# Swapping residues in a nanobody against a DUF5348 protein

The target is a DUF5348 domain-containing protein from Pseudomonadaceae.

Target sequence, possibly a single domain: MLKPGVRYLLIDLDESIPGYLLDNIYYEDGHRCGELKDGTFYYNMIDGITGEPKYPDGRAGHLDGMEIIRVGDGLRFRLEPEDA

Starting nanobody, numbered sequentially like the target: QVQLVESGGGLVQPGGSLRLSCAASGFTLRNYAMSWVRQAPGEGFEWVSSISKIGLTEDGDSAKGRFTTSRDDAKNTLYLQMSNLQPEDTGVYYCATAKRTGMTVTYESWGQGTQVTVSS

Here is the predicted structure of the unmutated complex.
């Protein structure tokens, strides 16, 4: 269960940190890029030529314990609370 | 020096396949969303595909069902697997780092491009 107000780092298999979850909103580079809603992880893609926002175009994964499981291949990202 | 180098282009017959590579040096590819863009003779740039930092892809209309974008961040390399190529796929293919700037996407670094020619 993700605690309110706590940043959870999204950690890839190579220990890189593409982004973080805060209050069920997913951020990359200071921008809102998705959300976690009812255990489903959504990722907002932007059209690469027009720059127009795409609405959530479907599920990008789901939460399983403290991991996000990517749609398609099931790659697991760990969630760890950020400490100072 | 920050650099992107595309390779793998060439001459193929209709229905053929090619795998393009985009090797990055001077920076770490995993920190960027990446895109493939192409330009046909006498035309503007056309977005082919993008891949996010978490490996999710979005394809342009012309690429759907035929092209697969992937990244191997350990090798600092972006790939475009193209299948069932047709003459309208002819053009120069570029890879680029993509950056979200508010409501828009900008391409900060570009490669020199690799030529793909599909001809009977």
């Amino acid at each position: 269960m993700l605690k309110p107000g706590v940043r959870y780092l999204l950690i890839d298999l190579d220990e890189s940190i593409p982004g973080y979850l805060l209050d069920n909103i997913y951020y990359e580079d200071g921008h809102r890029c998705g959300e976690l809603k009812d255990g489903t992880f959504y990722y907002n893609m932007i059209d690469g030529i027009t720059g127009e926002p795409k609405y959530p175009d479907g599920r990008a994964g789901h939460l399983d314990g403290m991991e996000i499981i990517r749609v398609g291949d099931g790659l697991r990202f760990r969630l760890e609370p950020e400490d100072a | 020096q920050v650099q992107l180098v595309e390779s793998g282009g060439g001459l193929v017959q209709p229905g053929g396949s090619l795998r393009l590579s985009c090797a990055a040096s001077g920076f770490t590819l995993r920190n960027y969303a990446m895109s493939w863009v192409r330009q046909a003779p006498g035309e503007g740039f056309e977005w082919v595909s993008s891949i996010s930092k978490i490996g999710l892809t979005e394809d342009g209309d012309s690429a759907k069902g035929r092209f697969t974008t992937s990244r191997d961040d350990a090798k600092n390399t972006l790939y475009l697997q193209m299948s069932n190529l047709q003459p309208e796929d002819t053009g120069v293919y570029y890879c680029a780092t993509a950056k979200r700037t508010g409501m828009t996407v900008t391409y900060e670094s570009w490669g020199q491009g690799t030529q793909v020619t599909v001809s009977s």

All structures and outcomes here were predicted by a model, and none was checked in the laboratory.

## CDR2 side chains

The first variant, p.Leu56Met, left predicted binding about the same, and the starting design remained the incumbent. In the binder's CDR2, Leu56 had rested against target Tyr43, Ala60 and Arg70. Methionine kept the first two contacts, so a more flexible hydrophobic side chain seemed acceptable here.

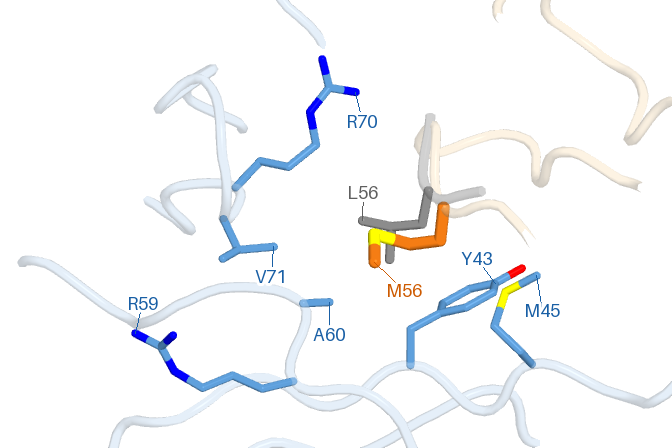
The p.Leu56Met swap near target Tyr43, Ala60 and Arg70, with the old side chain gray, the new one orange and target residues blue. Only one of the repeated predictions is pictured each time, with dashes for its possible hydrogen bonds; the text goes by what most predictions agree on, which may be fewer bonds.

With p.Lys53Met, predicted binding was weaker, and lysine stayed. Binder Lys53 had lain against target Pro18 and Glu28, hydrogen-bonded to the Pro18 backbone and formed a salt bridge with Asp29. The variant could not be placed reliably, but methionine lacks the charged tip that suits this acidic patch.

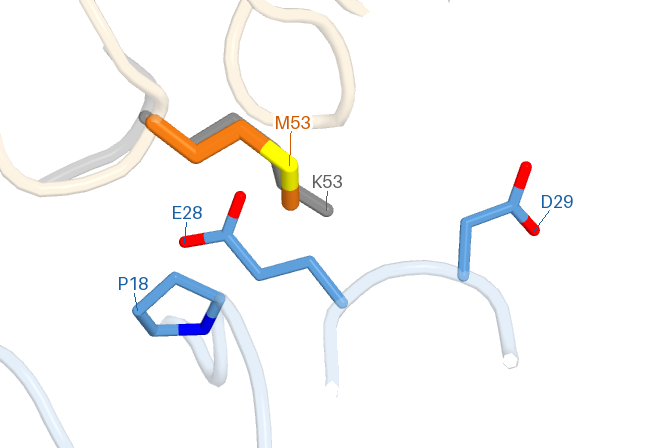
The p.Lys53Met swap with target Pro18, Glu28 and Asp29.

## CDR3 near target His31 and Gly48

The swap p.Arg100Leu was predicted to destabilize the complex and was dropped. Arg100, in the binder's CDR3, had hydrogen-bonded through its backbone to target His31. Leucine could in principle do the same, so that contact did not explain the result, and the variant's position on the target was uncertain.

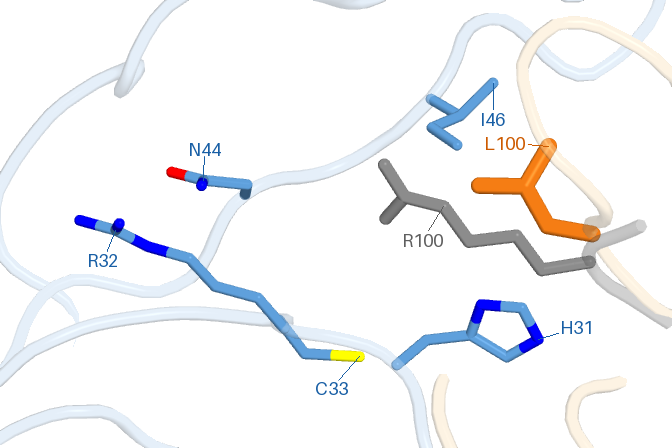
The p.Arg100Leu swap with target His31, Cys33, Asn44 and Ile46.

By the model, p.Tyr107Lys was less likely to bind than the incumbent, which was retained. Tyr107 of CDR3 had hydrogen-bonded to the backbone of target Gly48. No dependable structure emerged, though a flexible lysine may hold its polar group in place less well than a rigid ring does.

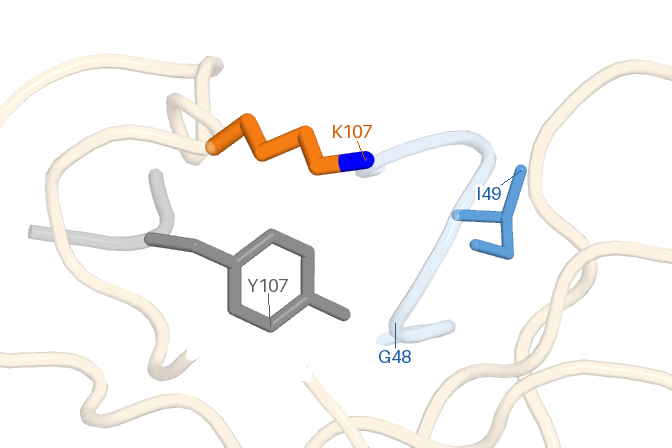
The p.Tyr107Lys swap beside target Gly48 and Ile49.

## The edge of CDR2 and the middle of CDR3

Predicted binding was stronger with p.Asp59Tyr, which became the incumbent. Neither side chain at this CDR2 position touched the target consistently, but binder Gly102 gained a backbone hydrogen bond to target His31. The effect was presumably indirect, perhaps through loop shape or the removal of a negative charge.

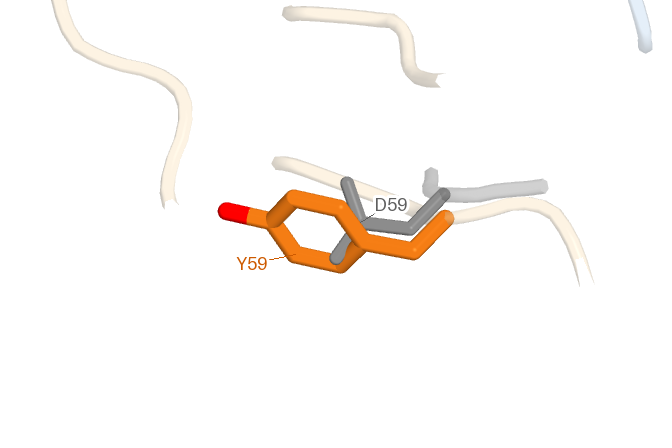
The p.Asp59Tyr swap, with no target residue close enough to be drawn.

Added to that design, p.Gly102Thr was predicted to destabilize the complex greatly and was rejected. The backbone of CDR3 Gly102 had bonded to target His31, whereas the threonine variant had no trustworthy placement. A branched side chain may have fitted poorly with the loop as it sat in this incumbent.

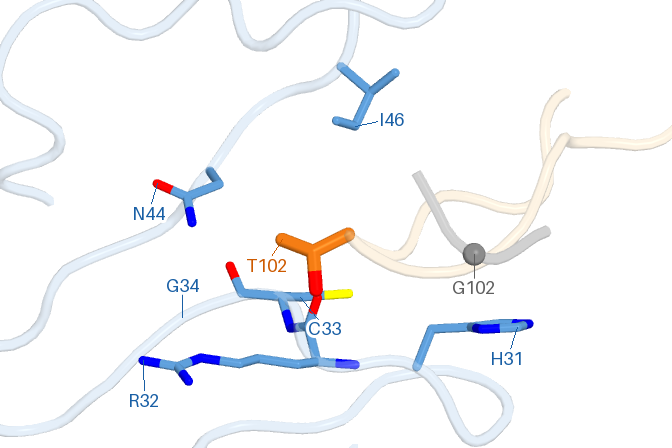
The p.Gly102Thr swap with target His31, Arg32, Cys33 and Asn44.

At the same position, p.Gly102Arg gave weaker predicted binding, so glycine stayed. Whether the bond to target His31 survived was unclear, because the arrangement was uncertain. A long, charged side chain may have been hard to accommodate there.

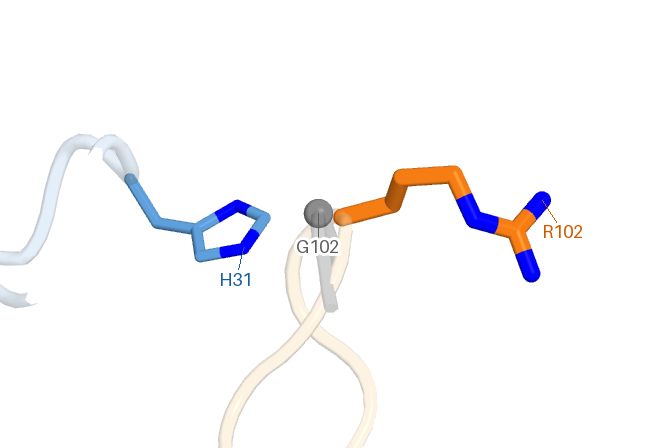
The p.Gly102Arg swap beside target His31.

The neighboring swap p.Thr101Ser was predicted to leave the complex about as stable, and the incumbent stood. Both small hydroxyl-bearing residues only grazed target His31. Binder Arg100 lost its backbone hydrogen bond to His31, which suggested that this bond was dispensable.

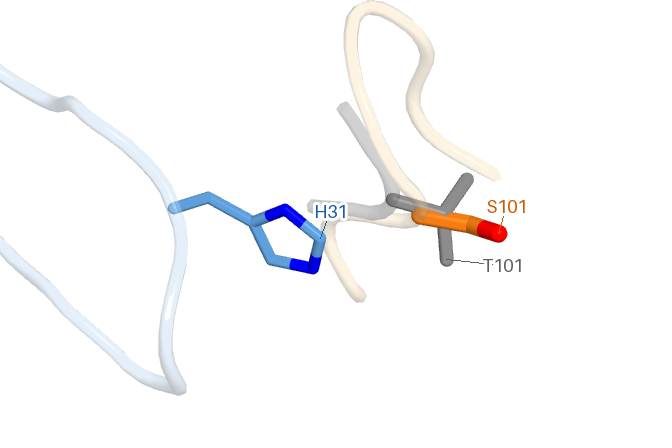
The p.Thr101Ser swap beside target His31.

## CDR2 near target Arg70

The variant p.Gly55Asp was far less likely to bind, by the model, and was discarded. Gly55 of CDR2 had only brushed target Arg70. An aspartate might have paired with that arginine, but no convincing complex formed. The loop may need glycine's small size or backbone freedom.

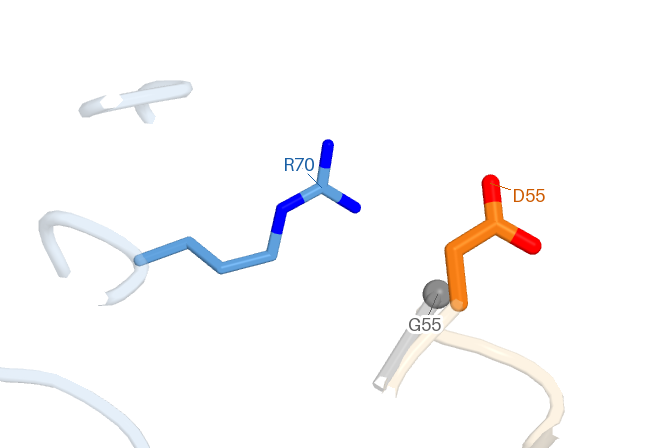
The p.Gly55Asp swap beside target Arg70.

Predicted binding hardly changed with p.Ile54Leu, so isoleucine was kept. Ile54 of CDR2 had nestled among target Pro18, Phe41, Tyr43 and Phe77, with a backbone hydrogen bond to Arg70. Leucine preserved all of this and also reached target Leu10 and Tyr26, while binder Arg100 lost its bond to target His31. The hydrophobic pocket apparently accepted either shape.

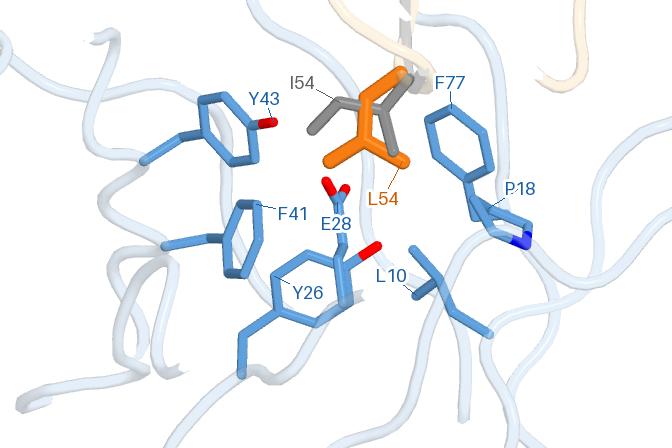
The p.Ile54Leu swap with target Leu10, Pro18, Tyr26, Phe41, Tyr43 and Phe77.

## Polar contacts across CDR3 and CDR2

Tried on the Tyr59 incumbent, p.Arg100Leu made predicted binding much weaker and was not adopted. In this design, binder Arg100 had made its backbone bond to target His31, packed against His31, Cys33 and Ile46, and hydrogen-bonded to the Asn44 backbone. The variant's structure was unreliable, but leucine has neither arginine's reach nor its side-chain donors, which could account for both results at this position.

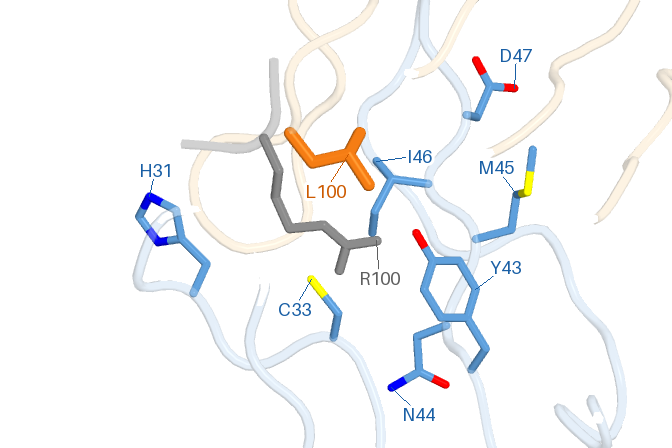
The p.Arg100Leu swap with target His31, Cys33, Asn44 and Ile46.

The swap p.Tyr107Val was predicted to destabilize the complex, leaving the incumbent in place. Binder Tyr107 had both leaned on target Gly48 and bonded to its backbone. The valine variant found no settled position. Like lysine, valine lacks the hydroxyl-bearing ring that seemed to suit this stretch of backbone.

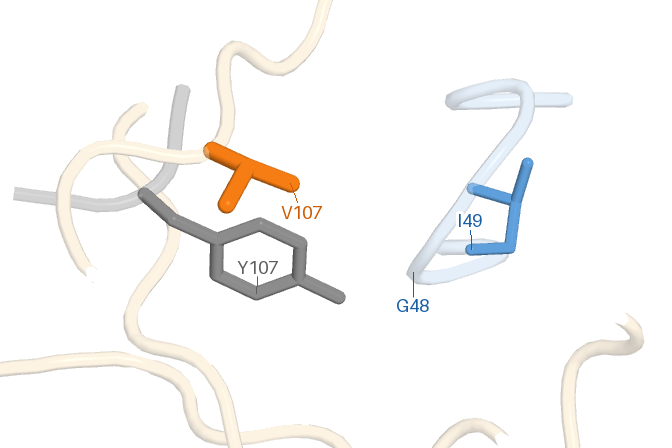
The p.Tyr107Val swap beside target Gly48 and Ile49.

By the model, p.Lys53Asn was much less likely to bind, and it was set aside. Binder Lys53 had still engaged target Pro18, Glu28 and Asp29, while the variant could not be positioned with confidence. Asparagine is polar but short and neutral. Together with methionine, it pointed to a need for positive charge here.

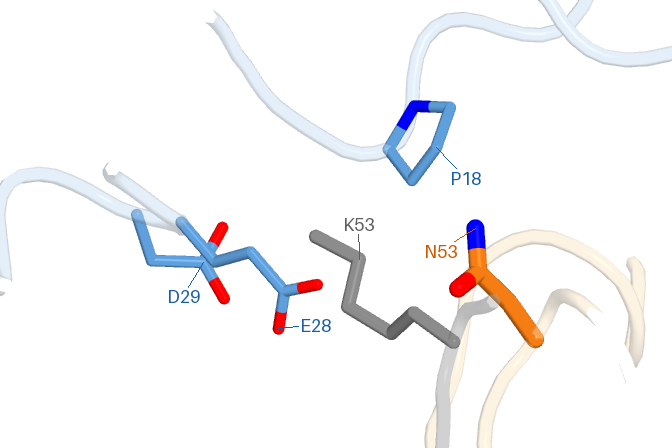
The p.Lys53Asn swap with target Pro18, Glu28 and Asp29.

With p.Gly102Ser, predicted binding was weaker, and the incumbent held. The glycine backbone had bonded to target His31, but the serine variant's contacts could not be established. In this sequence background, the loop seemed to resist even a small side chain.

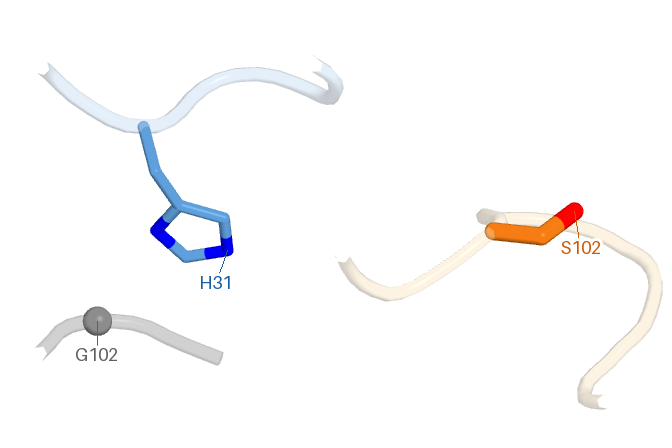
The p.Gly102Ser swap beside target His31.

The swap p.Ser52Asp was predicted to destabilize the complex and was not carried forward. Ser52 of CDR2 had sat against target Tyr43 and Met45. The variant lacked a credible binding mode, plausibly because a carboxylate is costly to bury against these largely nonpolar side chains.

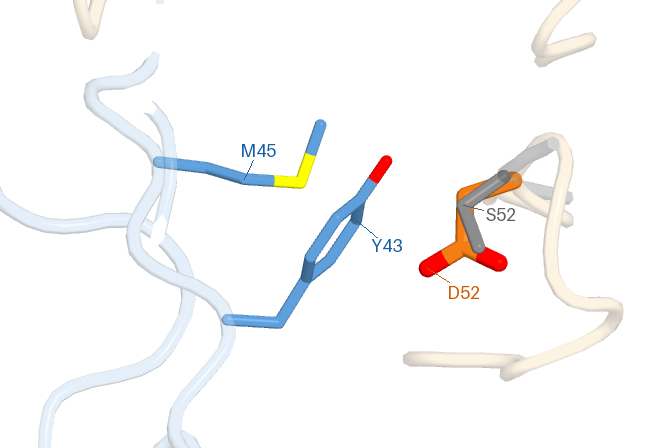
The p.Ser52Asp swap beside target Tyr43 and Met45.

## Loop residues near target Met45, His31 and Ile46

The variant p.Thr57Tyr was more likely to bind, by the model, and took over as incumbent with Tyr59 retained. Thr57 of CDR2 had skimmed target Met45, and tyrosine made no lasting contact. Elsewhere, binder Asn31 gained a hydrogen bond to target Asp14, binder Glu58 met target Pro56, and binder Arg100 lost its backbone bond to target His31. The benefit may have come from a shift in how the loops sat.

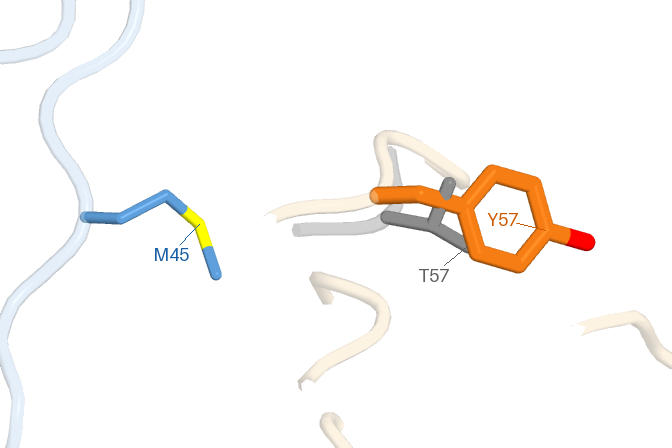
The p.Thr57Tyr swap beside target Met45.

On this background, p.Gly102Thr gave stronger predicted binding and became the incumbent. Glycine's backbone bond to target His31 gave way to a light touch from threonine, while binder Thr101 now packed against His31. Binder Glu58 and Tyr107 lost contact with target Pro56 and Ile49, respectively, and framework Arg71 no longer lay near the like-charged target Arg70. These changes did not clearly explain the gain. Only Tyr57 distinguished this variant from the earlier Thr102 variant, so the swap's predicted effect depended on a residue in another loop.

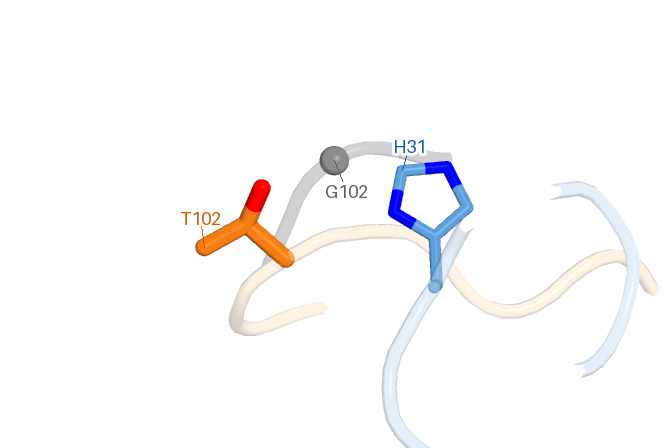
The p.Gly102Thr swap beside target His31.

Next, p.Met103Thr was predicted to stabilize the complex greatly and was kept. Met103 of CDR3 had made glancing contact with target Thr50 and Gly51, and threonine just reached those and Ile46. Binder Tyr107 gained packing against target Gly48, although binder Arg30 and Arg71 both came near target Arg70, a potentially repulsive arrangement. A shorter, polar residue may have helped the loop settle, but the contacts alone did not account for so large a change.

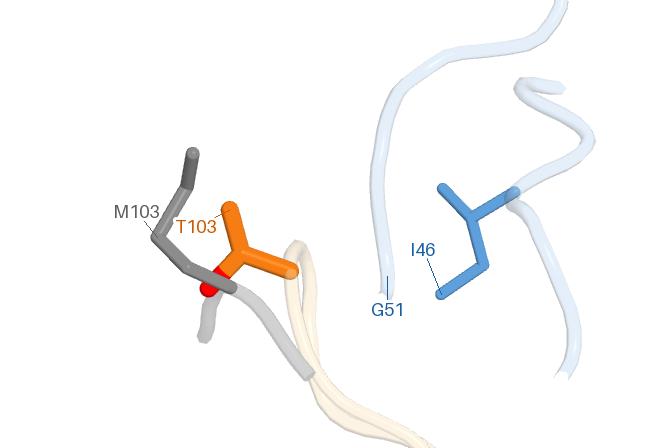
The p.Met103Thr swap beside target Ile46 and Gly51.

## The whole interface

The best design carried p.Thr57Tyr/p.Asp59Tyr/p.Gly102Thr/p.Met103Thr. Its predicted binding was far stronger than that of the starting nanobody, and its interface was modelled with confidence.

Its sequence: QVQLVESGGGLVQPGGSLRLSCAASGFTLRNYAMSWVRQAPGEGFEWVSSISKIGLYEYGDSAKGRFTTSRDDAKNTLYLQMSNLQPEDTGVYYCATAKRTTTTVTYESWGQGTQVTVSS

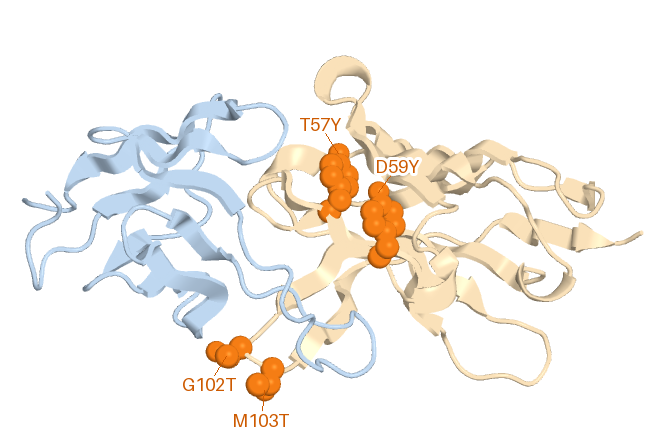
The whole final complex, with the target pale blue, the binder pale orange and side chains that differ from the start as orange spheres.

In CDR2, the predictions favored a small, neutral Ser52 against target Tyr43, a positive Lys53 by target Glu28 and Asp29, and glycine at binder position 55. Isoleucine or leucine at binder position 54 suited the pocket lined by target Pro18, Phe41, Tyr43 and Phe77. Leucine or methionine at binder position 56 covered target Tyr43 and Ala60. Tyrosines at binder positions 57 and 59 helped without steady contacts of their own.

In CDR3, they favored the long Arg100, reaching target Cys33, Ile46 and the Asn44 backbone, and the aromatic Tyr107 at target Gly48. Threonine was preferred at binder position 103, and at 102 only once Tyr57 was present. In the best design, Thr102 hydrogen-bonded to the backbone of target Arg32.

Other contacts in that design were never varied. Binder Arg30 and Asp61 formed salt bridges with target Asp12 and Lys54, respectively, and binder Asn31 bonded to target Asp14 and Ser16. Binder Trp47 and Val105 packed along the target loop around Gly48.

The predictions argued against aspartate at binder positions 52 and 55, neutral replacements for Lys53 or Arg100, and removing the ring of Tyr107. Arginine and serine at binder position 102 were also disfavored, though they were tried only without Tyr57.